# Fitting a nanobody to an acyl carrier protein from Aequorivita

The surface this nanobody covered on the Aequorivita acyl carrier protein was mostly helical, with exposed hydrophobic side chains lying among acidic ones. All structures and effects on binding described here came from computational prediction, and none from laboratory measurement.

Target sequence: MEKEEIFKLIMSISTEVLPELEGKDIPITDSLKDWGANSIDRAEIVLMTLESLSLNIPMVEVTTTRTIEELVDILHARL

Starting nanobody: EVQLVESGGGLVQAGGSLRLFCAASGFTLSDYFTAWLRQAPGKRREWVALISTGGIVLYADSVKDRFTISRDNAKNTVSLQMNSLKPEDTAIYFCARTRGYRRTLWGQGTQVTVSS

This is the structural model for those sequences.
Amino acid sequence: MEKEEIFKLIMSISTEVLPELEGKDIPITDSLKDWGANSIDRAEIVLMTLESLSLNIPMVEVTTTRTIEELVDILHARL
Amino acid sequence: EVQLVESGGGLVQAGGSLRLFCAASGFTLSDYFTAWLRQAPGKRREWVALISTGGIVLYADSVKDRFTISRDNAKNTVSLQMNSLKPEDTAIYFCARTRGYRRTLWGQGTQVTVSS
Repeated sequence: MEKEEIFKLIMSISTEVLPELEGKDIPITDSLKDWGANSIDRAEIVLMTLESLSLNIPMVEVTTTRTIEELVDILHARL
Repeated sequence: EVQLVESGGGLVQAGGSLRLFCAASGFTLSDYFTAWLRQAPGKRREWVALISTGGIVLYADSVKDRFTISRDNAKNTVSLQMNSLKPEDTAIYFCARTRGYRRTLWGQGTQVTVSS
């Protein structure tokens, strides 16, 4: 699965958790925190993404990421 | 009709263990993400553990390896096993059905006090 596909999945899920993100052009280098996702929102986005990708990994590595790109890179390495 | 009820809180010595329970009525827990959150005096409410619809779990760094969230679909309950408790774990613990902060259904909370 390509990194661009993972990014699109994360953004689709982020919009489900935070509908106010619909239609916004969020750079992959940004943090969802800076776009209004609090800590529980970010935890939900990570879990929904992992479930969609059928990944069962220890989650501390993915919850310590700051930018969307960092999350994409970790997930891509595990696919 | 739709509610979450927490139980199992109390006073425990540092290093001890405690198990919290969250019982849902009026809906099926496995259809939703379920979270444990906590609020210490004078602090903001923070998430502690989260379990997805498919059973994937996530923990805050401060409780990783000490706390375990689990779901019993037959009993429609979620539990939080808390081991190696520290005084900084003292808080009111809340069970929540969640999908984004705005859509959170909360229980009343249960007090956990860890003495040194």

Numbering runs sequentially along each chain and follows no antibody scheme. At the start, the binder's CDR1 and CDR2 lay over the target helix carrying A43, E44, L47 and E51. Its framework residues L37 and W47 covered target I40, while CDR3 reached target E16, E20, D41 and E44. Every mutation was made in the binder, and each mutant was compared with the parent sequence, meaning the best design up to that point.

## 1. L58M

Binder L58, in CDR2, rested against target A43, L47, M59 and T63. With methionine engineered in its place, the target was predicted to find the nanobody a looser partner.

The mutant could not be placed reliably, so there were no new contacts to interpret. Methionine is hydrophobic too, but its more flexible chain may have been costlier to hold in place. L58 stayed.

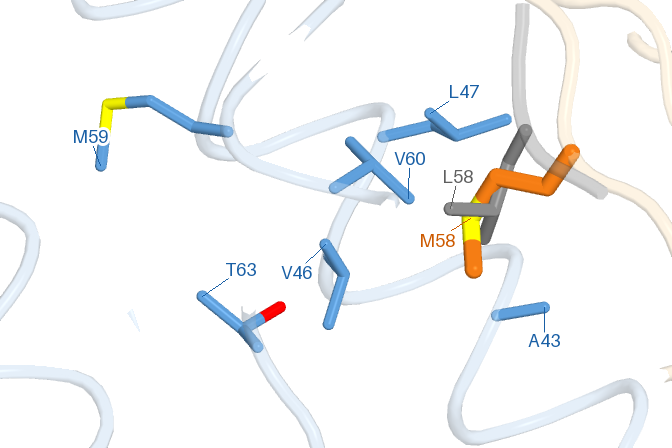
L58M is shown near target A43, L47, M59 and T63, with the old side chain gray, the new one orange and target residues blue. In every panel, a dashed line is a polar contact in that particular model; the discussion ignores those that don't recur across predictions.

## 2. S52G and T98R

Binder S52 in CDR2 only grazed target L47 and E51, while T98 in CDR3 lay against target E44 and hydrogen-bonded to it. Together, S52G and T98R made predicted binding about the same.

G52 remained peripheral, but R98 met target I40 and formed salt bridges with D41 and E44. Packing shifted elsewhere: binder L58, for instance, gained target V46 and lost A43. Such trades, or the cost of stripping water from charged groups, may have offset the salt bridges. The pair was not carried forward.

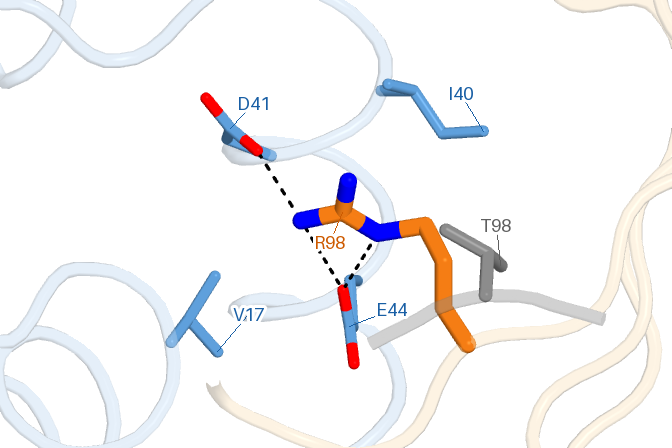
T98R is shown with target V17, I40, D41 and E44.

## 3. V57F

Binder V57 in CDR2 made only glancing contact with target L47 and M59. Our model estimated that V57F diminished binding.

No dependable complex emerged, and valine's marginal contacts do not explain the loss. A bulky ring might have disturbed the shape of CDR2. The parent sequence kept valine.

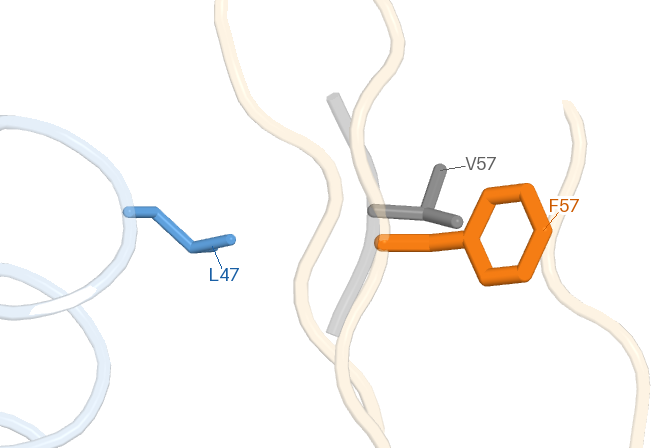
V57F is shown beside target L47.

## 4. I56L and L58F

In CDR2, binder I56 touched target L47 and E51, and L58 covered target A43, L47, M59 and T63. Given both I56L and L58F, the nanobody was expected to be a looser partner for the target.

Its position on the target was uncertain. Both mutations preserved hydrophobic character, which suggests a problem of shape, although neither could be blamed individually. The pair was dropped.

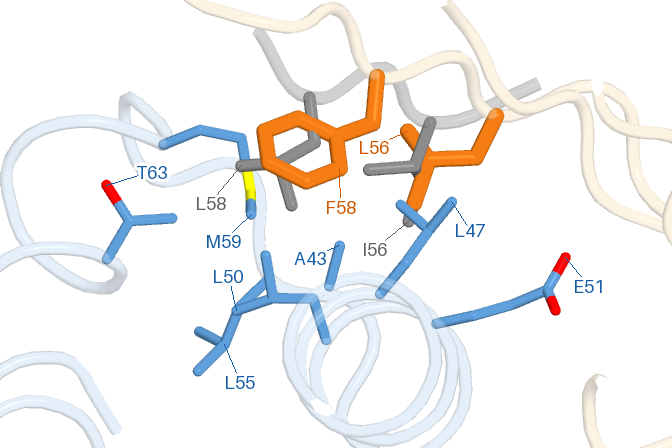
I56L and L58F appear with target A43, L47, L50, E51 and M59.

## 5. F33G

The ring of binder F33, in CDR1, lay across target E44, L47 and M48. F33G made modelled binding much weaker.

The prediction settled on no trustworthy arrangement. Removing the whole side chain probably left a gap over the target helix, with nothing to provide either packing or a hydrogen bond. F33 was retained.

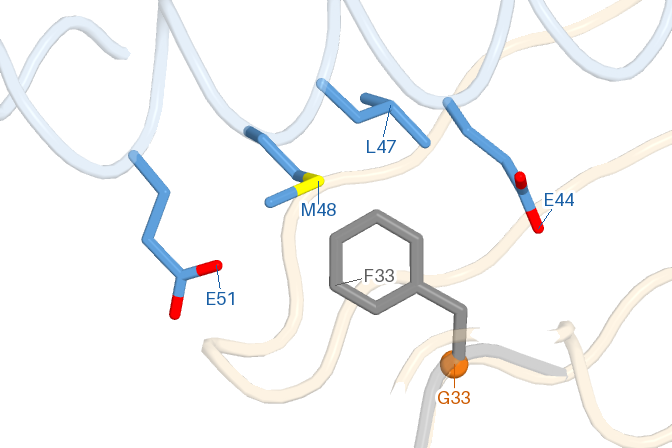
The F33G mutant is laid onto the parent's pose, near target E44, L47, M48 and E51.

## 6. L58I

This mutation shifted the branch point of binder L58, which contacted target A43, L47, M59 and T63. Our model estimated that it reduced binding.

The new contacts could not be read with confidence. Isoleucine branches closer to the backbone than leucine, and that shape may have fitted poorly in this parent sequence, which stayed as it was.

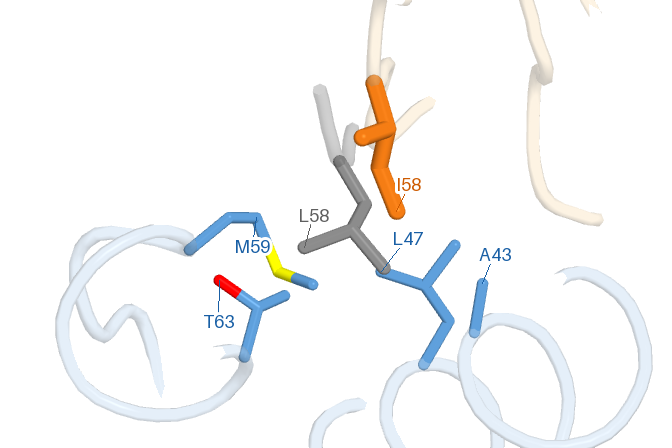
L58I is drawn with target A43, L47, M59 and T63.

## 7. R99I

Binder R99 in CDR3 formed a salt bridge with target E16 and a backbone hydrogen bond to target E44. With R99I built in, the target was predicted to find the binder a far looser partner.

No reliable binding mode was found. Isoleucine has neither the charge nor the reach of arginine, so losing the pairing with target E16 was a likely cause. Arginine stayed.

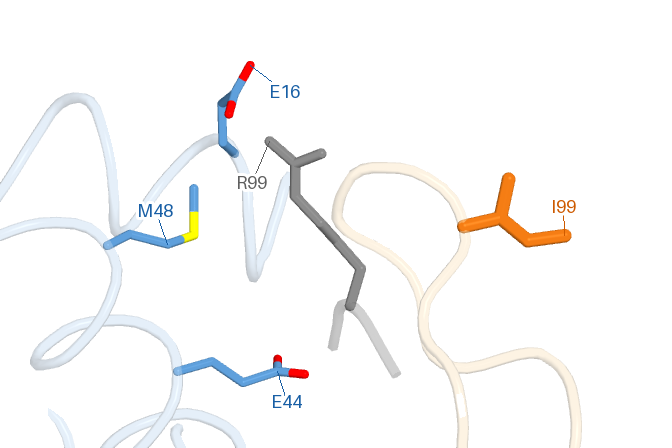
The R99I mutant is overlaid on the parent's pose, with target E16, E44 and M48.

## 8. F33N and I56L

Binder F33 in CDR1 covered target E44, L47 and M48, while I56 in CDR2 leaned on target L47 and E51. F33N and I56L together made predicted binding stronger.

N33 still touched target E44 and now hydrogen-bonded to it, and L56 added target L50 to isoleucine's contacts. Binder S52 settled against target L47 and gained a hydrogen bond to E51, as binder T53 lost its own. An amide plausibly suited the acidic neighbor, and leucine may have reached the hydrophobic surface better, but neither mutation was tested alone. Both entered the parent sequence.

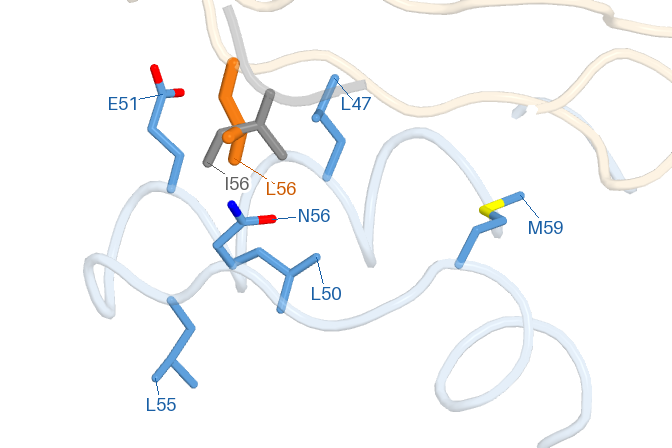
I56L is shown among target L47, L50, E51 and M59.

## 9. N33S and I51E

Binder N33 in CDR1 hydrogen-bonded to target E44, whereas I51 in CDR2 scarcely reached target L47. Our model estimated that N33S with I51E diminished binding.

The resulting complex was too uncertain to inspect. Serine may have been too short for the hydrogen bond, or the added glutamate may have been repelled by the acidic target. Neither was kept.

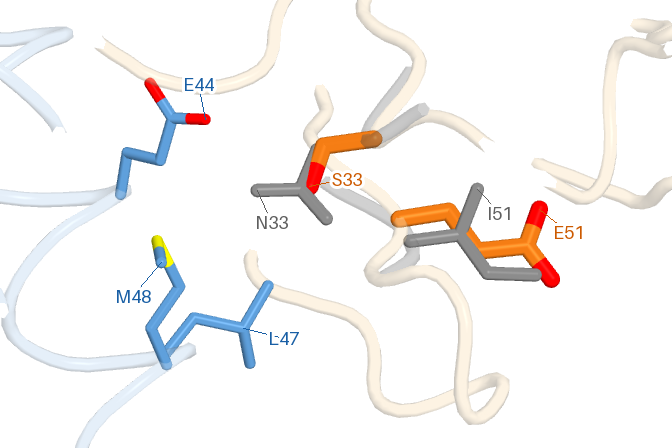
Binder mutations N33S and I51E appear with target E44, L47 and M48.

## 10. L58F and R99G

Binder L58 in CDR2 now sat on target A43, L47 and M59, and R99 in CDR3 paired with target E16. Carrying L58F and R99G, the nanobody was computed to be a much looser partner.

It had no well-defined placement. As with R99I, the charge facing target E16 was gone, though the larger ring or a floppier CDR3 could also have contributed. The parent sequence was unchanged.

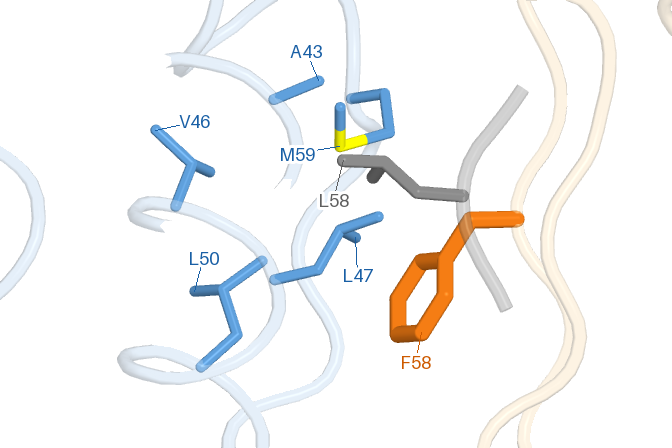
L58F is shown with target A43, V46, L47, L50 and M59.

## 11. L50K and L56K

Within CDR2, binder L50 contacted target A43, E44 and L47, and binder L56 contacted target L47, L50 and E51. Changing both to lysine made predicted binding far weaker.

No credible docking resulted. Lysines might seem natural partners for those glutamates, but both leucines also covered target L47, and burying charge there was probably costly. Both leucines remained.

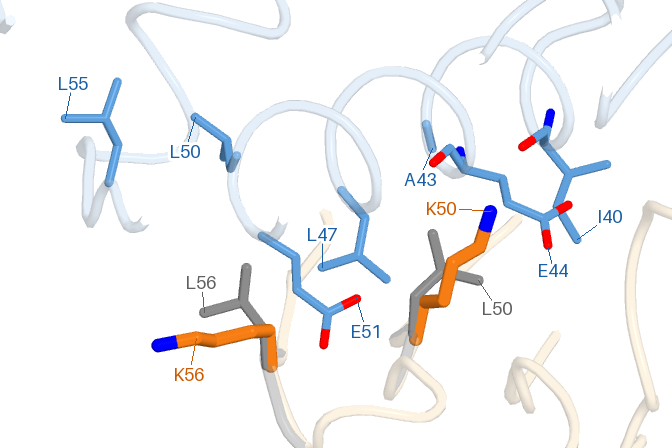
The mutant with L50K and L56K is laid onto the parent's pose, near target A43, E44, L47, L50 and E51.

## 12. T98G

Binder T98 in CDR3 made a hydrogen bond to target E44. Our model estimated that T98G boosted binding.

G98 hardly met target E44, and binder N33 lost its packing there, but binder Y101 now lay against that glutamate. Binder R102 also gained a salt bridge with target D41 and a hydrogen bond to the backbone of target G36. Glycine probably let CDR3 settle so that its other residues engaged better. T98G joined the parent sequence.

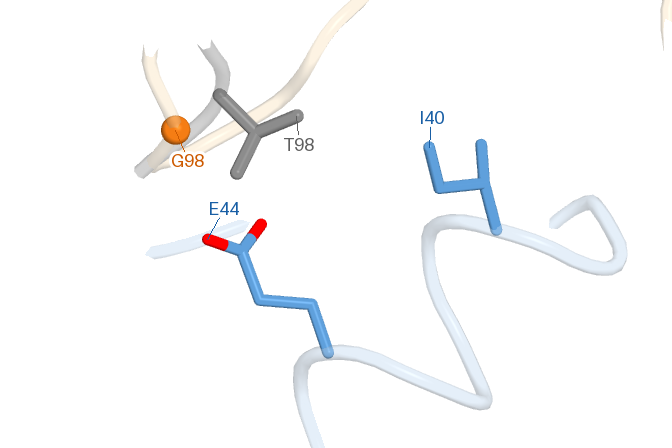
T98G is drawn beside target I40 and E44.

## 13. L58F

With G98 in place, binder L58 still rested on target A43, L47 and M59. When phenylalanine alone was introduced here, the target was predicted to find the nanobody a far looser partner.

The model could not position the mutant with any certainty. CDR2, as arranged in this parent sequence, may have been unable to accommodate the ring. Leucine was retained.

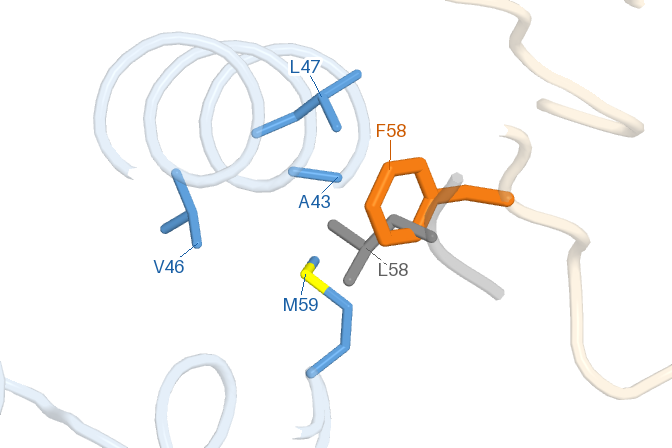
L58F appears with target A43, V46, L47 and M59.

## 14. L58I

The same binder leucine, facing target A43, L47 and M59, was changed to isoleucine. This made computed binding essentially no different.

I58 touched the same target residues, consistent with an even hydrophobic exchange. Since L58I had been unfavorable in the starting design, the intervening mutations apparently made its shape tolerable. It was not adopted.

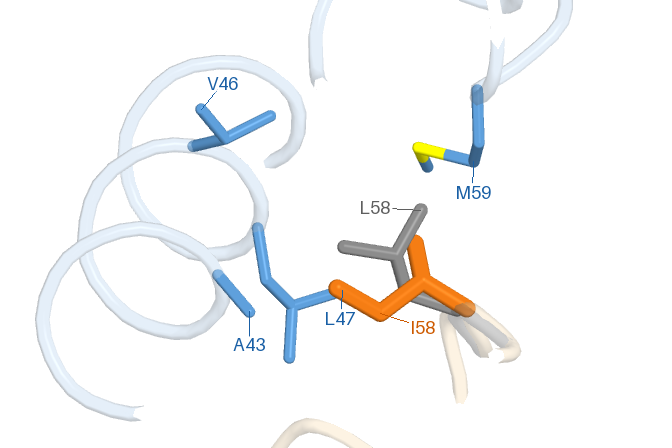
L58I is shown against target A43, V46, L47 and M59.

## 15. L50A

Binder L50 in CDR2 nestled against target A43, E44 and L47. Our model estimated that L50A sharply diminished binding.

No convincing interface was produced. Alanine adds no charge, so the likely problem was lost hydrophobic bulk over the middle of the target helix. The parent sequence kept its leucine.

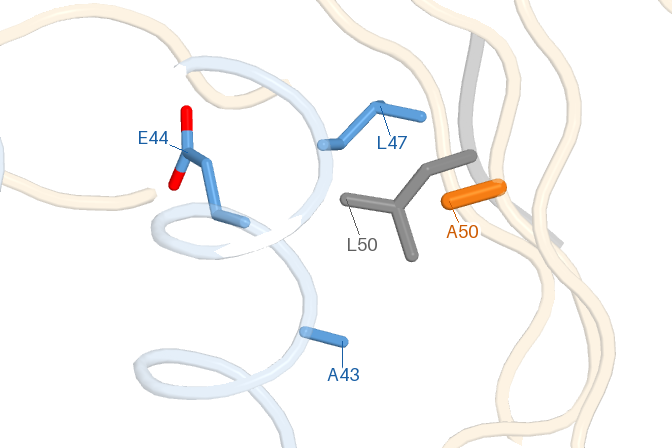
Binder L50A is drawn with target A43, E44 and L47.

## 16. S52G

Binder S52 in CDR2 pressed on target L47 and hydrogen-bonded to target E51. With S52G engineered in, the nanobody was predicted to be a tighter partner.

G52 only brushed those residues, and binder L56 lost its packing on target L47. However, the backbones of binder G55 and L56 now hydrogen-bonded to target E51. Removing the serine probably let the loop turn its amides toward the carboxylate. S52G had brought no net gain earlier, but that was alongside T98R and in a different parent sequence. This time it was carried forward.

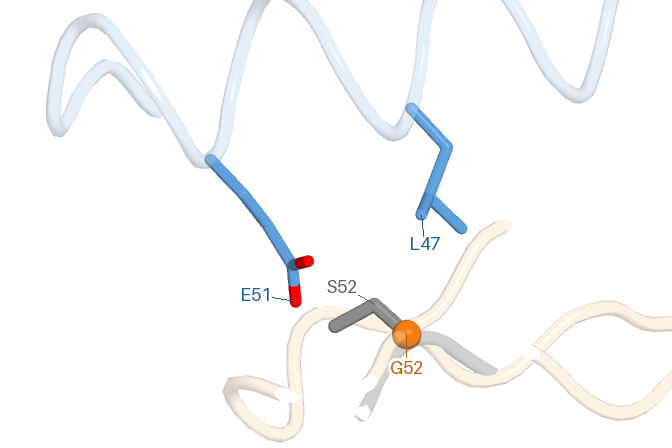
S52G is shown near target L47 and E51.

## 17. L58F

In the parent sequence containing G52, binder L58 touched target L47 and M59. Here L58F made predicted binding stronger.

The ring spread over target A43, V46, L47, L50 and M59. Binder L50 regained target E44, binder L56 regained target L47, and the backbone of binder T53 hydrogen-bonded to target E51. This mutant differed from mutant 13 only by S52G, so the rearranged loop probably allowed phenylalanine to fit. L58F was kept.

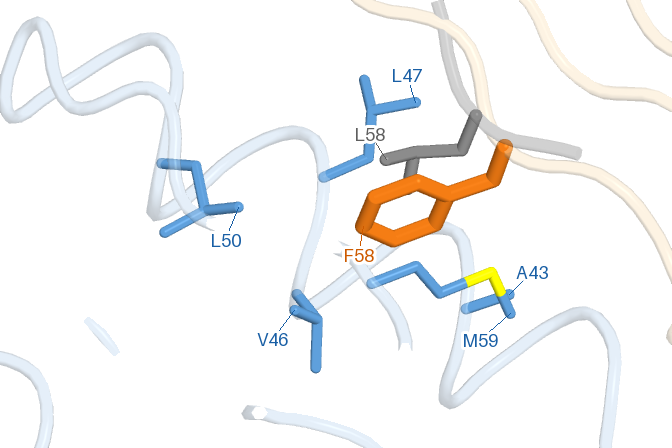
L58F is drawn among target A43, V46, L47, L50 and M59.

## The resulting design and what the target wants

The best design was mutant 17, which carried F33N, S52G, I56L, L58F and T98G and was predicted to bind far better than the starting nanobody, with a confidently modelled interface.

Final sequence: EVQLVESGGGLVQAGGSLRLFCAASGFTLSDYNTAWLRQAPGKRREWVALIGTGGLVFYADSVKDRFTISRDNAKNTVSLQMNSLKPEDTAIYFCARGRGYRRTLWGQGTQVTVSS

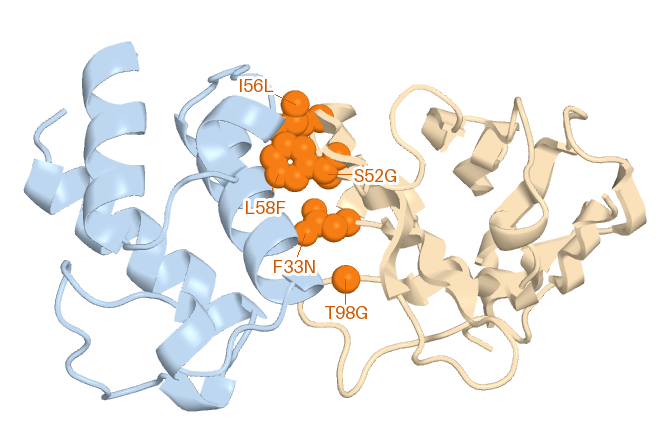
The whole final complex is shown with the target pale blue, the binder pale orange and side chains that differ from the start as orange spheres.

The predictions favored hydrophobic cover for the patch around target A43, L47 and M59, supplied by leucines at binder positions 50 and 56 and by phenylalanine at 58, the last only with glycine at 52. Binder L37 and W47 covered target I40 but were never varied.

For the surrounding acids, they favored hydrogen-bond donors and well-placed arginines. Binder N33, Y101 and the G100 backbone met target E44, and the CDR2 backbone cradled target E51. Binder R99 paired with target E16, and binder R102 with target E20 and D41. Glycines at 52 and 98 seemed to help by letting their neighbors reach these partners.

The predictions argued against stripping the side chain from binder position 33, shrinking 50, replacing R99, putting a ring at 57, or placing lysines at 50 and 56 together. They also favored retesting a side chain after a nearby loop changes, because the preferred shape at 58 depended on the residues around it.